The surface this binder covers is a mostly helical face of cytochrome c from Campylobacterota, with a methionine-rich patch and two basic side chains at one end, small polar residues in the middle, and glutamates toward the other end. The 87-residue minibinder lies against it using its third and fourth helices and its tail. Every structure and outcome here comes from prediction, not experiment.

Target sequence: MKKLVAAGLLVSSLAFGAEYSKAEQVITMQTLESAMGMIQKGFLRDNGVIVKMGVTSLKENLNNIHNFVIRKSVLDENFNAKAYADTEAESMNKLADAILSNFETGKKAEARVSYDKTLSRCIACHRIIRK

Starting binder: SRERRRQQRESLRQIKKFIREQLEIKKDDPREYTKEIKKQLKVIKEAKDLDDFLKRTRAALARAKKKGPRVLRLMQSLMFQFAELIV

Folding the sequences together gives this model.
């Protein structure tokens, strides 16, 4: 039995493949929801400090979506879940920066558009991940 | 402006009061993730103004992220409660 050959694979798997449990995915989704709610609170109160808190929180949570498990049976067999998650995290990071930048420079309508786009991506990704 | 600075000082005062209350509730809690939360609350409590508070909370979120999603969720929940106290 070549059990020692698995040692190299295990190191690669450990470095590469720590998948989130269902509970960890739920926790991460809850923290993303909380961050979006905080940005909304900043808009409703017209308060840039609160918007900044929410954007900071959102960005700290976004890199955790790289660890999400997306089931093949829900999507095309050729679907690259990791590339999808990386693309979504990067896109939402840029939108989050646009929310704050536009709000701080007085472009509040543009900040709201960036928030709406961020929310749309959250909803789309949530539907995929939930299944 | 003087009104804006007064509002910021009041916001920070309320945040520090809330942090003191949270530290009292958690003072005898031995759980490992609560130890990290208490550590960060002590750091945030020392903020000199609201800008310093924002810097310390950003650092606290970054540290919580490194500890895992449960610690991050708890820190995020506290950030939401801080936001309720900002005037």
């Amino acid at each position: 039995m070549k059990k020692l050959v698995a040692a190299g694979l295990l190191v690669s798997s450990l470095a590469f493949g720590a998948e989130y449990s269902k509970a960890e995915q739920v926790i991460t989704m809850q923290t993303l929801e909380s961050a979006m709610g905080m940005i909304q609170k900043g808009f409703l109160r017209d308060n840039g400090v609160i918007v900044k808190m929410g954007v900071t929180s959102l960005k700290e949570n976004l890199n955790n979506i790289h660890n999400f498990v997306i089931r093949k049976s829900v999507l095309d067999e050729n679907f690259n879940a990791k590339a999808y998650a990386d693309t979504e995290a990067e896109s939402m990071n840029k939108l989050a920066d646009a929310i704050l930048s536009n709000f701080e420079t007085g472009k509040k309508a543009e900040a709201r558009v960036s928030y709406d786009k961020t929310l749309s991506r959250c909803i789309a990704c949530h539907r995929i991940i939930r299944k | 402006s003087r009104e804006r600075r007064r509002q910021q000082r009041e916001s920070l005062r309320q945040i520090k009061k809330f942090i003191r209350e949270q530290l009292e509730i958690k003072k005898d809690d031995p759980r490992e993730y609560t130890k990290e939360i208490k550590k960060q609350l002590k750091v945030i409590k020392e903020a000199k103004d609201l800008d310093d508070f924002l810097k310390r909370t950003r650092a606290a979120l970054a540290r919580a992220k490194k500890k895992g999603p449960r610690v991050l969720r708890l820190m995020q929940s506290l950030m939401f409660q801080f936001a309720e106290l900002i005037v």

Target residues are always identified as such; all others are the binder's. Each variant is built on and compared with the working design, the best so far.

Would you expect Leu72Tyr with Phe80Glu to loosen the binder's hold? No, the predicted hold tightens. Both sit in helix 4. Leu72 touches only target Asn61, whereas tyrosine also reaches target Thr31 and Glu60 and hydrogen-bonds to the target backbone at Ser57 and Asn61. Glu80 gives up phenylalanine's contacts with target Gly37 and Lys41, keeps target Met38, and hydrogen-bonds to target Ser34. Either mutation may suit this polar stretch, and both are carried forward.

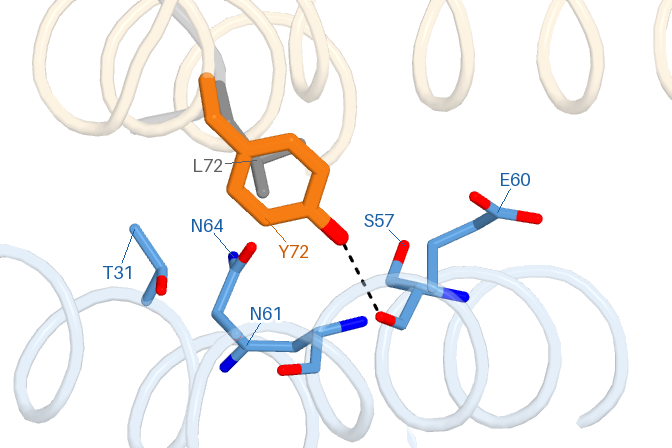
Leu72Tyr beside target Thr31, Ser57, Glu60 and Asn61, with the old side chain gray, the new one orange and target residues blue. Throughout, dashed lines are the polar contacts of just the one model drawn; the text counts only contacts that most of the models share.

Suppose Pro69Ile, Gln76Tyr and Ala83Val are introduced: what happens to binding? It is predicted to weaken greatly. Along helix 4, Pro69 meets target Tyr20 and Glu24, Gln76 hydrogen-bonds to target Ser34 and Ser57, and Ala83 rests against target Met38 and Met53. The variant sits differently, with none of these positions in steady contact.

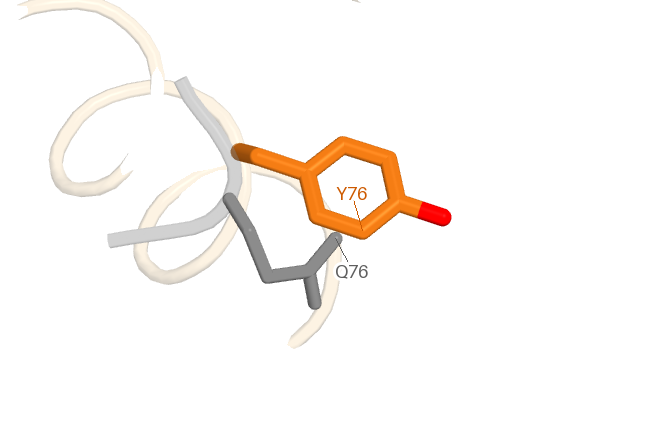
Gln76Tyr, with the earlier binder overlaid on the variant.

Is binding diminished with just Pro69Ile and Ala83Val? Yes, computed binding is diminished. The binder again shifts, and both positions lose their partners. The setback is smaller with Gln76 retained, but this pair is enough to disturb the fit.

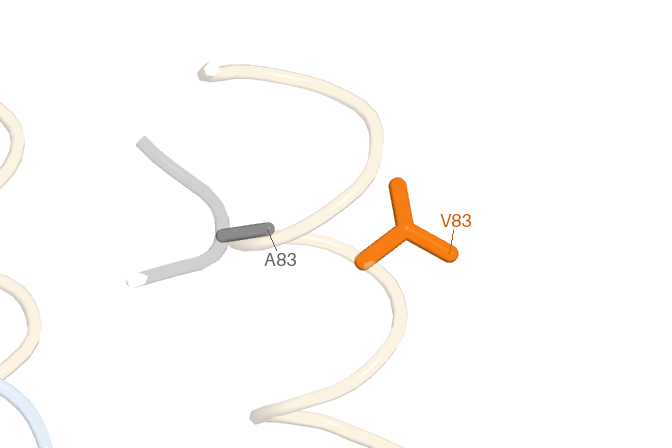
Ala83Val, with the earlier binder overlaid on the variant.

If Leu50Phe and Ala62Leu are made, is the result a stronger or weaker binder? Much weaker, by prediction. In helix 3, Leu50 leans on target Val49, while Ala62 only grazes target Glu60. Extra bulk may be hard to accommodate, but the variant cannot be placed reliably, so the cause is uncertain.

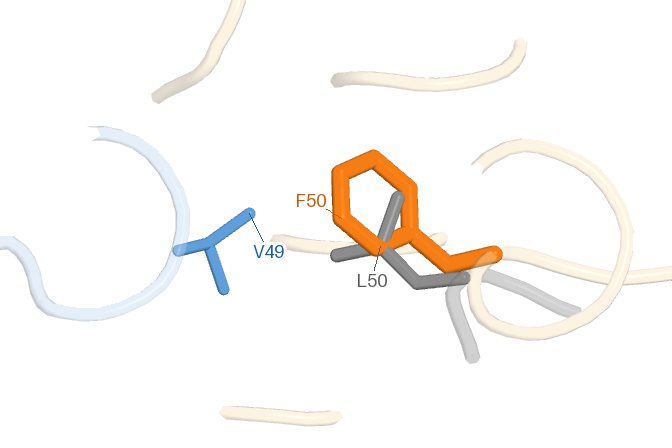
Leu50Phe beside target Val49.

In your view, do Gln76His and Met79Val make the binder stick better? No, modelled binding stays roughly where it is. Histidine keeps the hydrogen bond to target Ser57 but loses the one to target Ser34, and position 79 only brushes the target either way. Arg58 replaces Lys65 as the salt-bridge partner of target Glu60, so gains and losses may cancel. Neither mutation is kept.

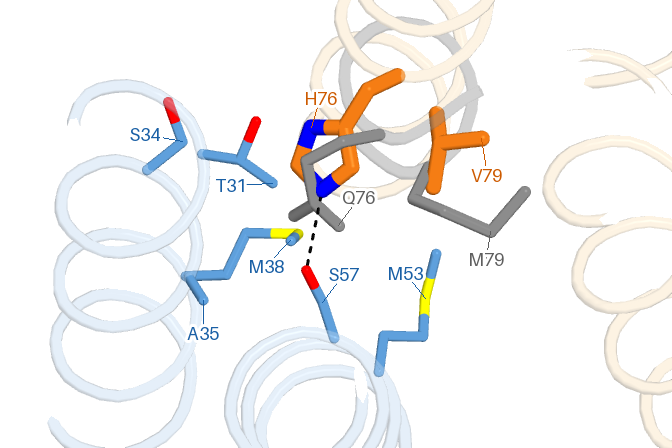
Gln76His and Met79Val near target Ser34, Met38, Met53 and Ser57.

Is binding enhanced by Glu80Arg, Glu84Asp and Ile86Trp? No, it is predicted to fall sharply, and no dependable arrangement emerges. In the working design, Glu80 hydrogen-bonds to target Ser34, Glu84 in helix 4 forms salt bridges with target Lys41 and Arg45, and the tail's Ile86 nestles against target Val49, Ile50 and Met53. Reversing a charge, shortening an acid or crowding the hydrophobic patch could each be responsible.

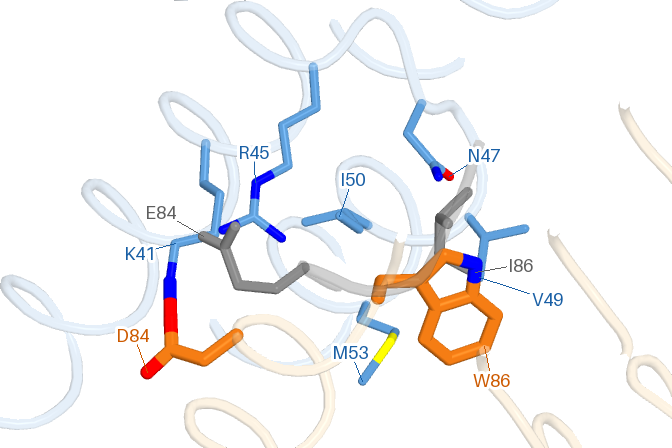
Ile86Trp and Glu84Asp near target Lys41, Arg45, Val49, Ile50 and Met53.

Would you expect Ala62Arg, Gln76His and Ala83Phe to loosen the hold? Yes, the computed hold loosens greatly, leaving the binder's position unclear. Histidine is tolerated at 76 alongside Met79Val, so suspicion falls on the other two mutations. A ring replacing Ala83 might crowd target Met38 and Met53.

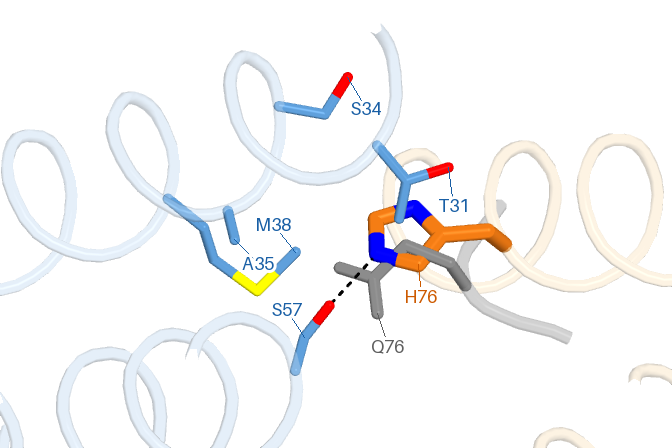
Gln76His near target Thr31, Ser34 and Ser57.

Suppose Leu61Val, Pro69Gly and Arg70Lys are introduced: how does binding respond? It is expected to weaken severely. Leu61 in helix 3 touches target Ser57, Pro69 meets target Tyr20 and Glu24, and Arg70 lies against target Ile27. The variant finds no trustworthy placement. Swapping rigid proline for flexible glycine may unsettle helix 4, though the effects cannot be separated.

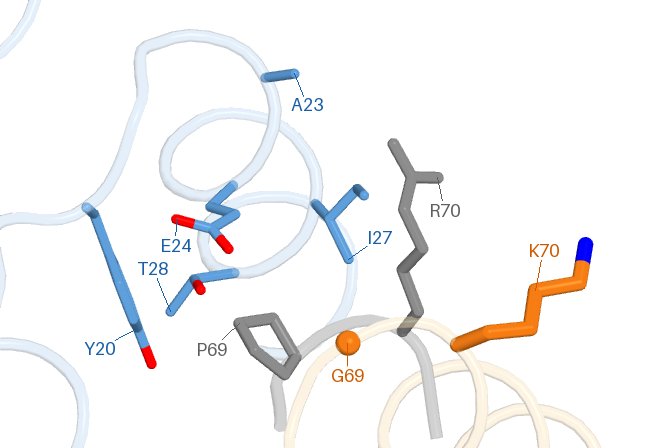
Pro69Gly and Arg70Lys, overlaid on the earlier pose near target Tyr20, Glu24 and Ile27.

Is binding diminished in the variant with Lys65Arg, Gln76Tyr and Val87Gln? No, predicted binding is enhanced. In helix 3, Lys65 pairs with target Glu60; arginine instead pairs with target Glu24 and hydrogen-bonds to target Tyr20, Thr28 and Asn61, plausibly helped by its extra donors. Arg58 takes over target Glu60. Tyr76 keeps the hydrogen bond to target Ser57, and Gln87 preserves the tail's backbone bond to target Asn47. Tyrosine can therefore fit at 76 in this company. All three join the working design.

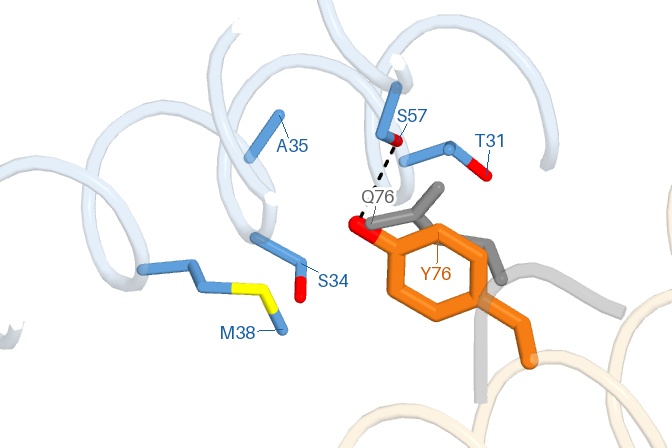
Gln76Tyr near target Thr31, Ser34 and Ser57.

With Ala62Arg and Ala83Val, would you call the binder stronger or weaker? Weaker, as modelled. Arg62 gains a salt bridge to target Glu60, and Val83 adds target Ile50 to alanine's two methionine contacts. However, Leu54 loses target Val49, and Tyr72 loses a hydrogen bond to target Asn61. The new contacts may come at the expense of the wider fit.

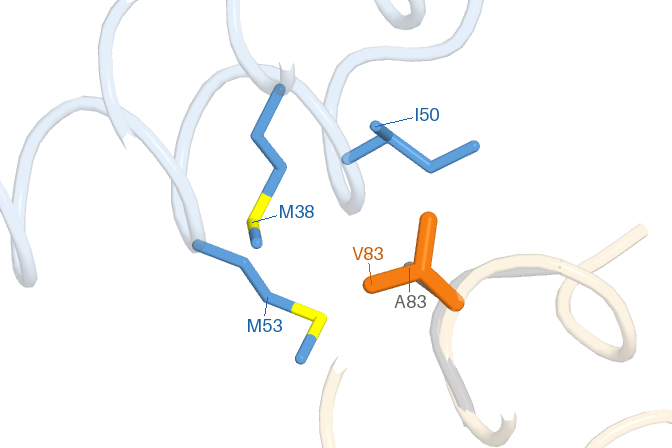
Ala83Val beside target Met38, Ile50 and Met53.

Do you think Leu54Glu and Glu84Asn make the binder stick better? No, they worsen predicted binding. Leu54 in helix 3 covers target Val49 and Met53, whereas glutamate touches target Lys52 instead. Neutral Asn84 replaces the salt bridges to target Lys41 and Arg45 with hydrogen bonds. Losing hydrophobic cover, charge pairing or both could explain the decline.

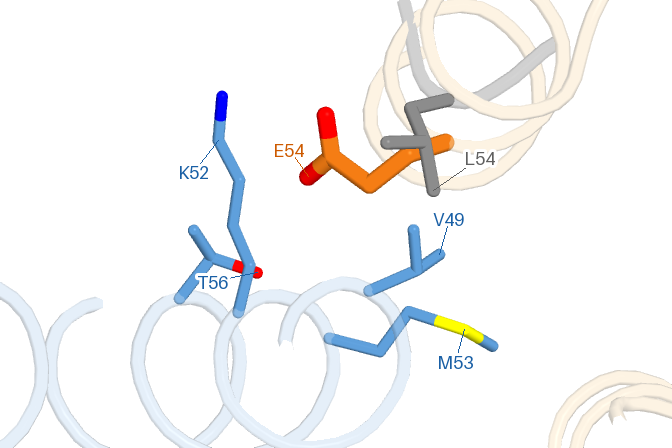
Leu54Glu near target Val49, Lys52 and Met53.

Is binding enhanced by Leu54Tyr with Arg65Ser? No, computed binding is greatly diminished, with no convincing docked position. Tyrosine may fit poorly where leucine meets target Val49 and Met53, and serine is probably too short to sustain arginine's polar network.

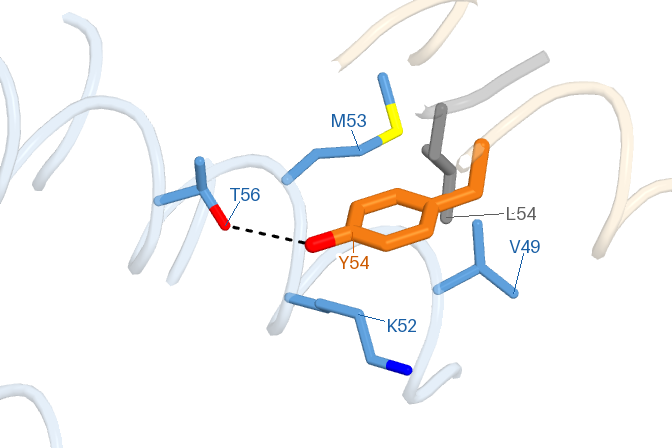
Leu54Tyr near target Val49, Met53 and Thr56.

Would you expect Thr57Ser, Pro69Ile and Ala83Val to loosen the hold? Yes, the modelled hold is far looser. Binder position 57, in helix 3, has no lasting target contact before or after. The binder moves, losing Ala83's methionine contacts and Pro69's light touch on target Glu24 and Ile27. This echoes the earlier variants combining Pro69Ile with Ala83Val.

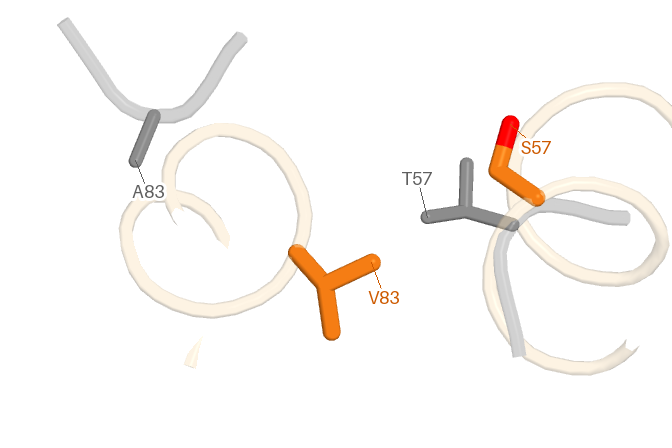
Ala83Val and Thr57Ser, with the earlier binder overlaid on the variant.

Suppose Leu54Val, Pro69Ile and Met79Ile are introduced: what becomes of binding? It is predicted to drop steeply. Leu54 and Met79 together cover target Met38, Val49 and Met53, but in the repositioned variant none of the mutated residues stays engaged. All three replacements branch near the backbone, which may suit these helical sites poorly.

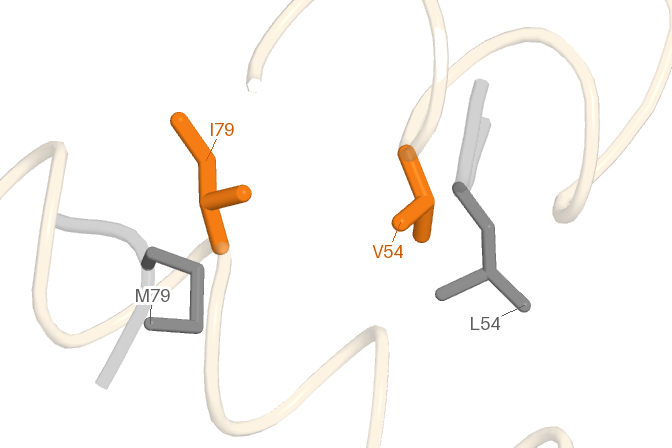
Leu54Val and Met79Ile, with the earlier binder overlaid on the variant.

Is binding diminished by Leu12Phe, Tyr72Phe and Tyr76Gln? No, it is predicted to be enhanced. Phe72 lacks tyrosine's hydrogen bond to target Asn61 but lies against target Thr31, Glu60 and Asn61, suggesting the hydroxyl is dispensable. The restored Gln76 hydrogen-bonds to target Ser34 as well as Ser57, and Leu61 settles against target Ser57 and Glu60, although Arg58 and Arg65 lose their salt bridges. Position 12, in helix 1, makes no steady target contact either way. All three mutations are carried forward.

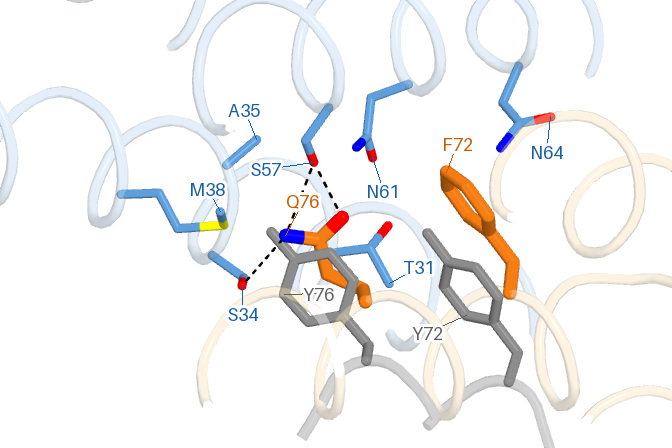
Tyr76Gln and Tyr72Phe near target Thr31, Ser34, Ser57 and Asn61.

If Glu32Pro and Thr57Ser are made, is the binder stronger or weaker? Far weaker, by prediction. Neither position engages the target before or after, so their contacts offer no explanation. Proline may disrupt helix 2 and alter the fold, consistent with Gln8 replacing Leu54 against target Val49.

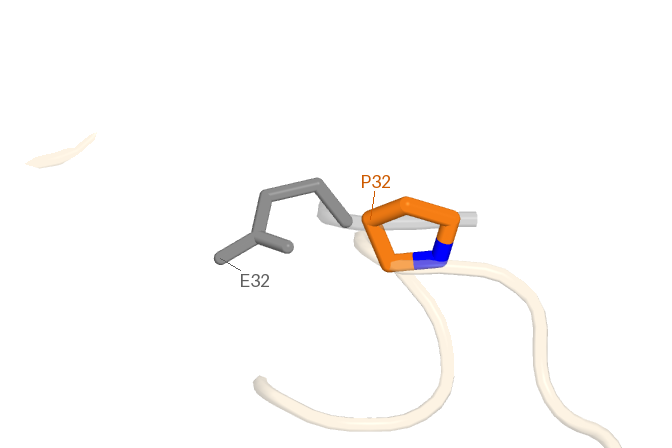
A close view of Glu32Pro.

The best design overall is the working design produced by Leu12Phe, Tyr72Phe and Tyr76Gln. It differs from the start by Leu12Phe, Lys65Arg, Leu72Phe, Phe80Glu and Val87Gln, and its predicted binding is far better, with a confidently modelled interface.

Final binder: SRERRRQQRESFRQIKKFIREQLEIKKDDPREYTKEIKKQLKVIKEAKDLDDFLKRTRAALARARKKGPRVFRLMQSLMEQFAELIQ

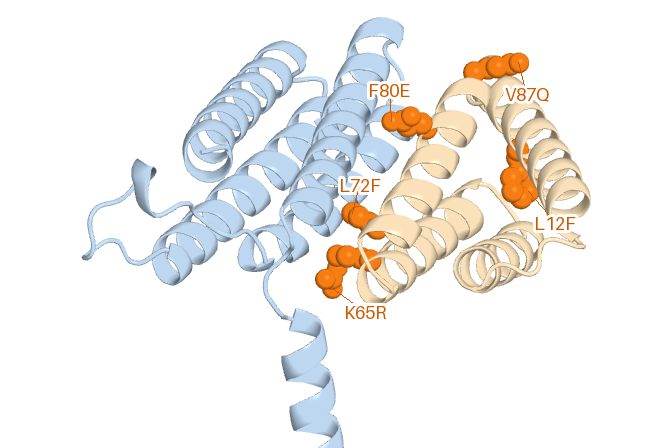
The final complex, with the target pale blue, the binder pale orange and side chains that differ from the start as orange spheres.

Because the mutations come in groups, individual preferences remain inferences. The predictions favor aliphatic side chains and methionine over the target's Met38, Val49, Ile50 and Met53, supplied by Leu50, Leu54, Met79 and Ile86, with a small Ala83 alongside and Glu84 pairing with target Lys41 and Arg45. Across the polar middle, they favor an aromatic ring at 72 and hydrogen-bonding side chains at 76 and 80 for the target's serines. Toward the other end, they favor Arg65 near the target's glutamates and Pro69 against target Tyr20 and Glu24. They disfavor combinations that replace Leu54 or Pro69, enlarge positions 50, 83 or 86, shorten or neutralize Glu84, or put proline into helix 2.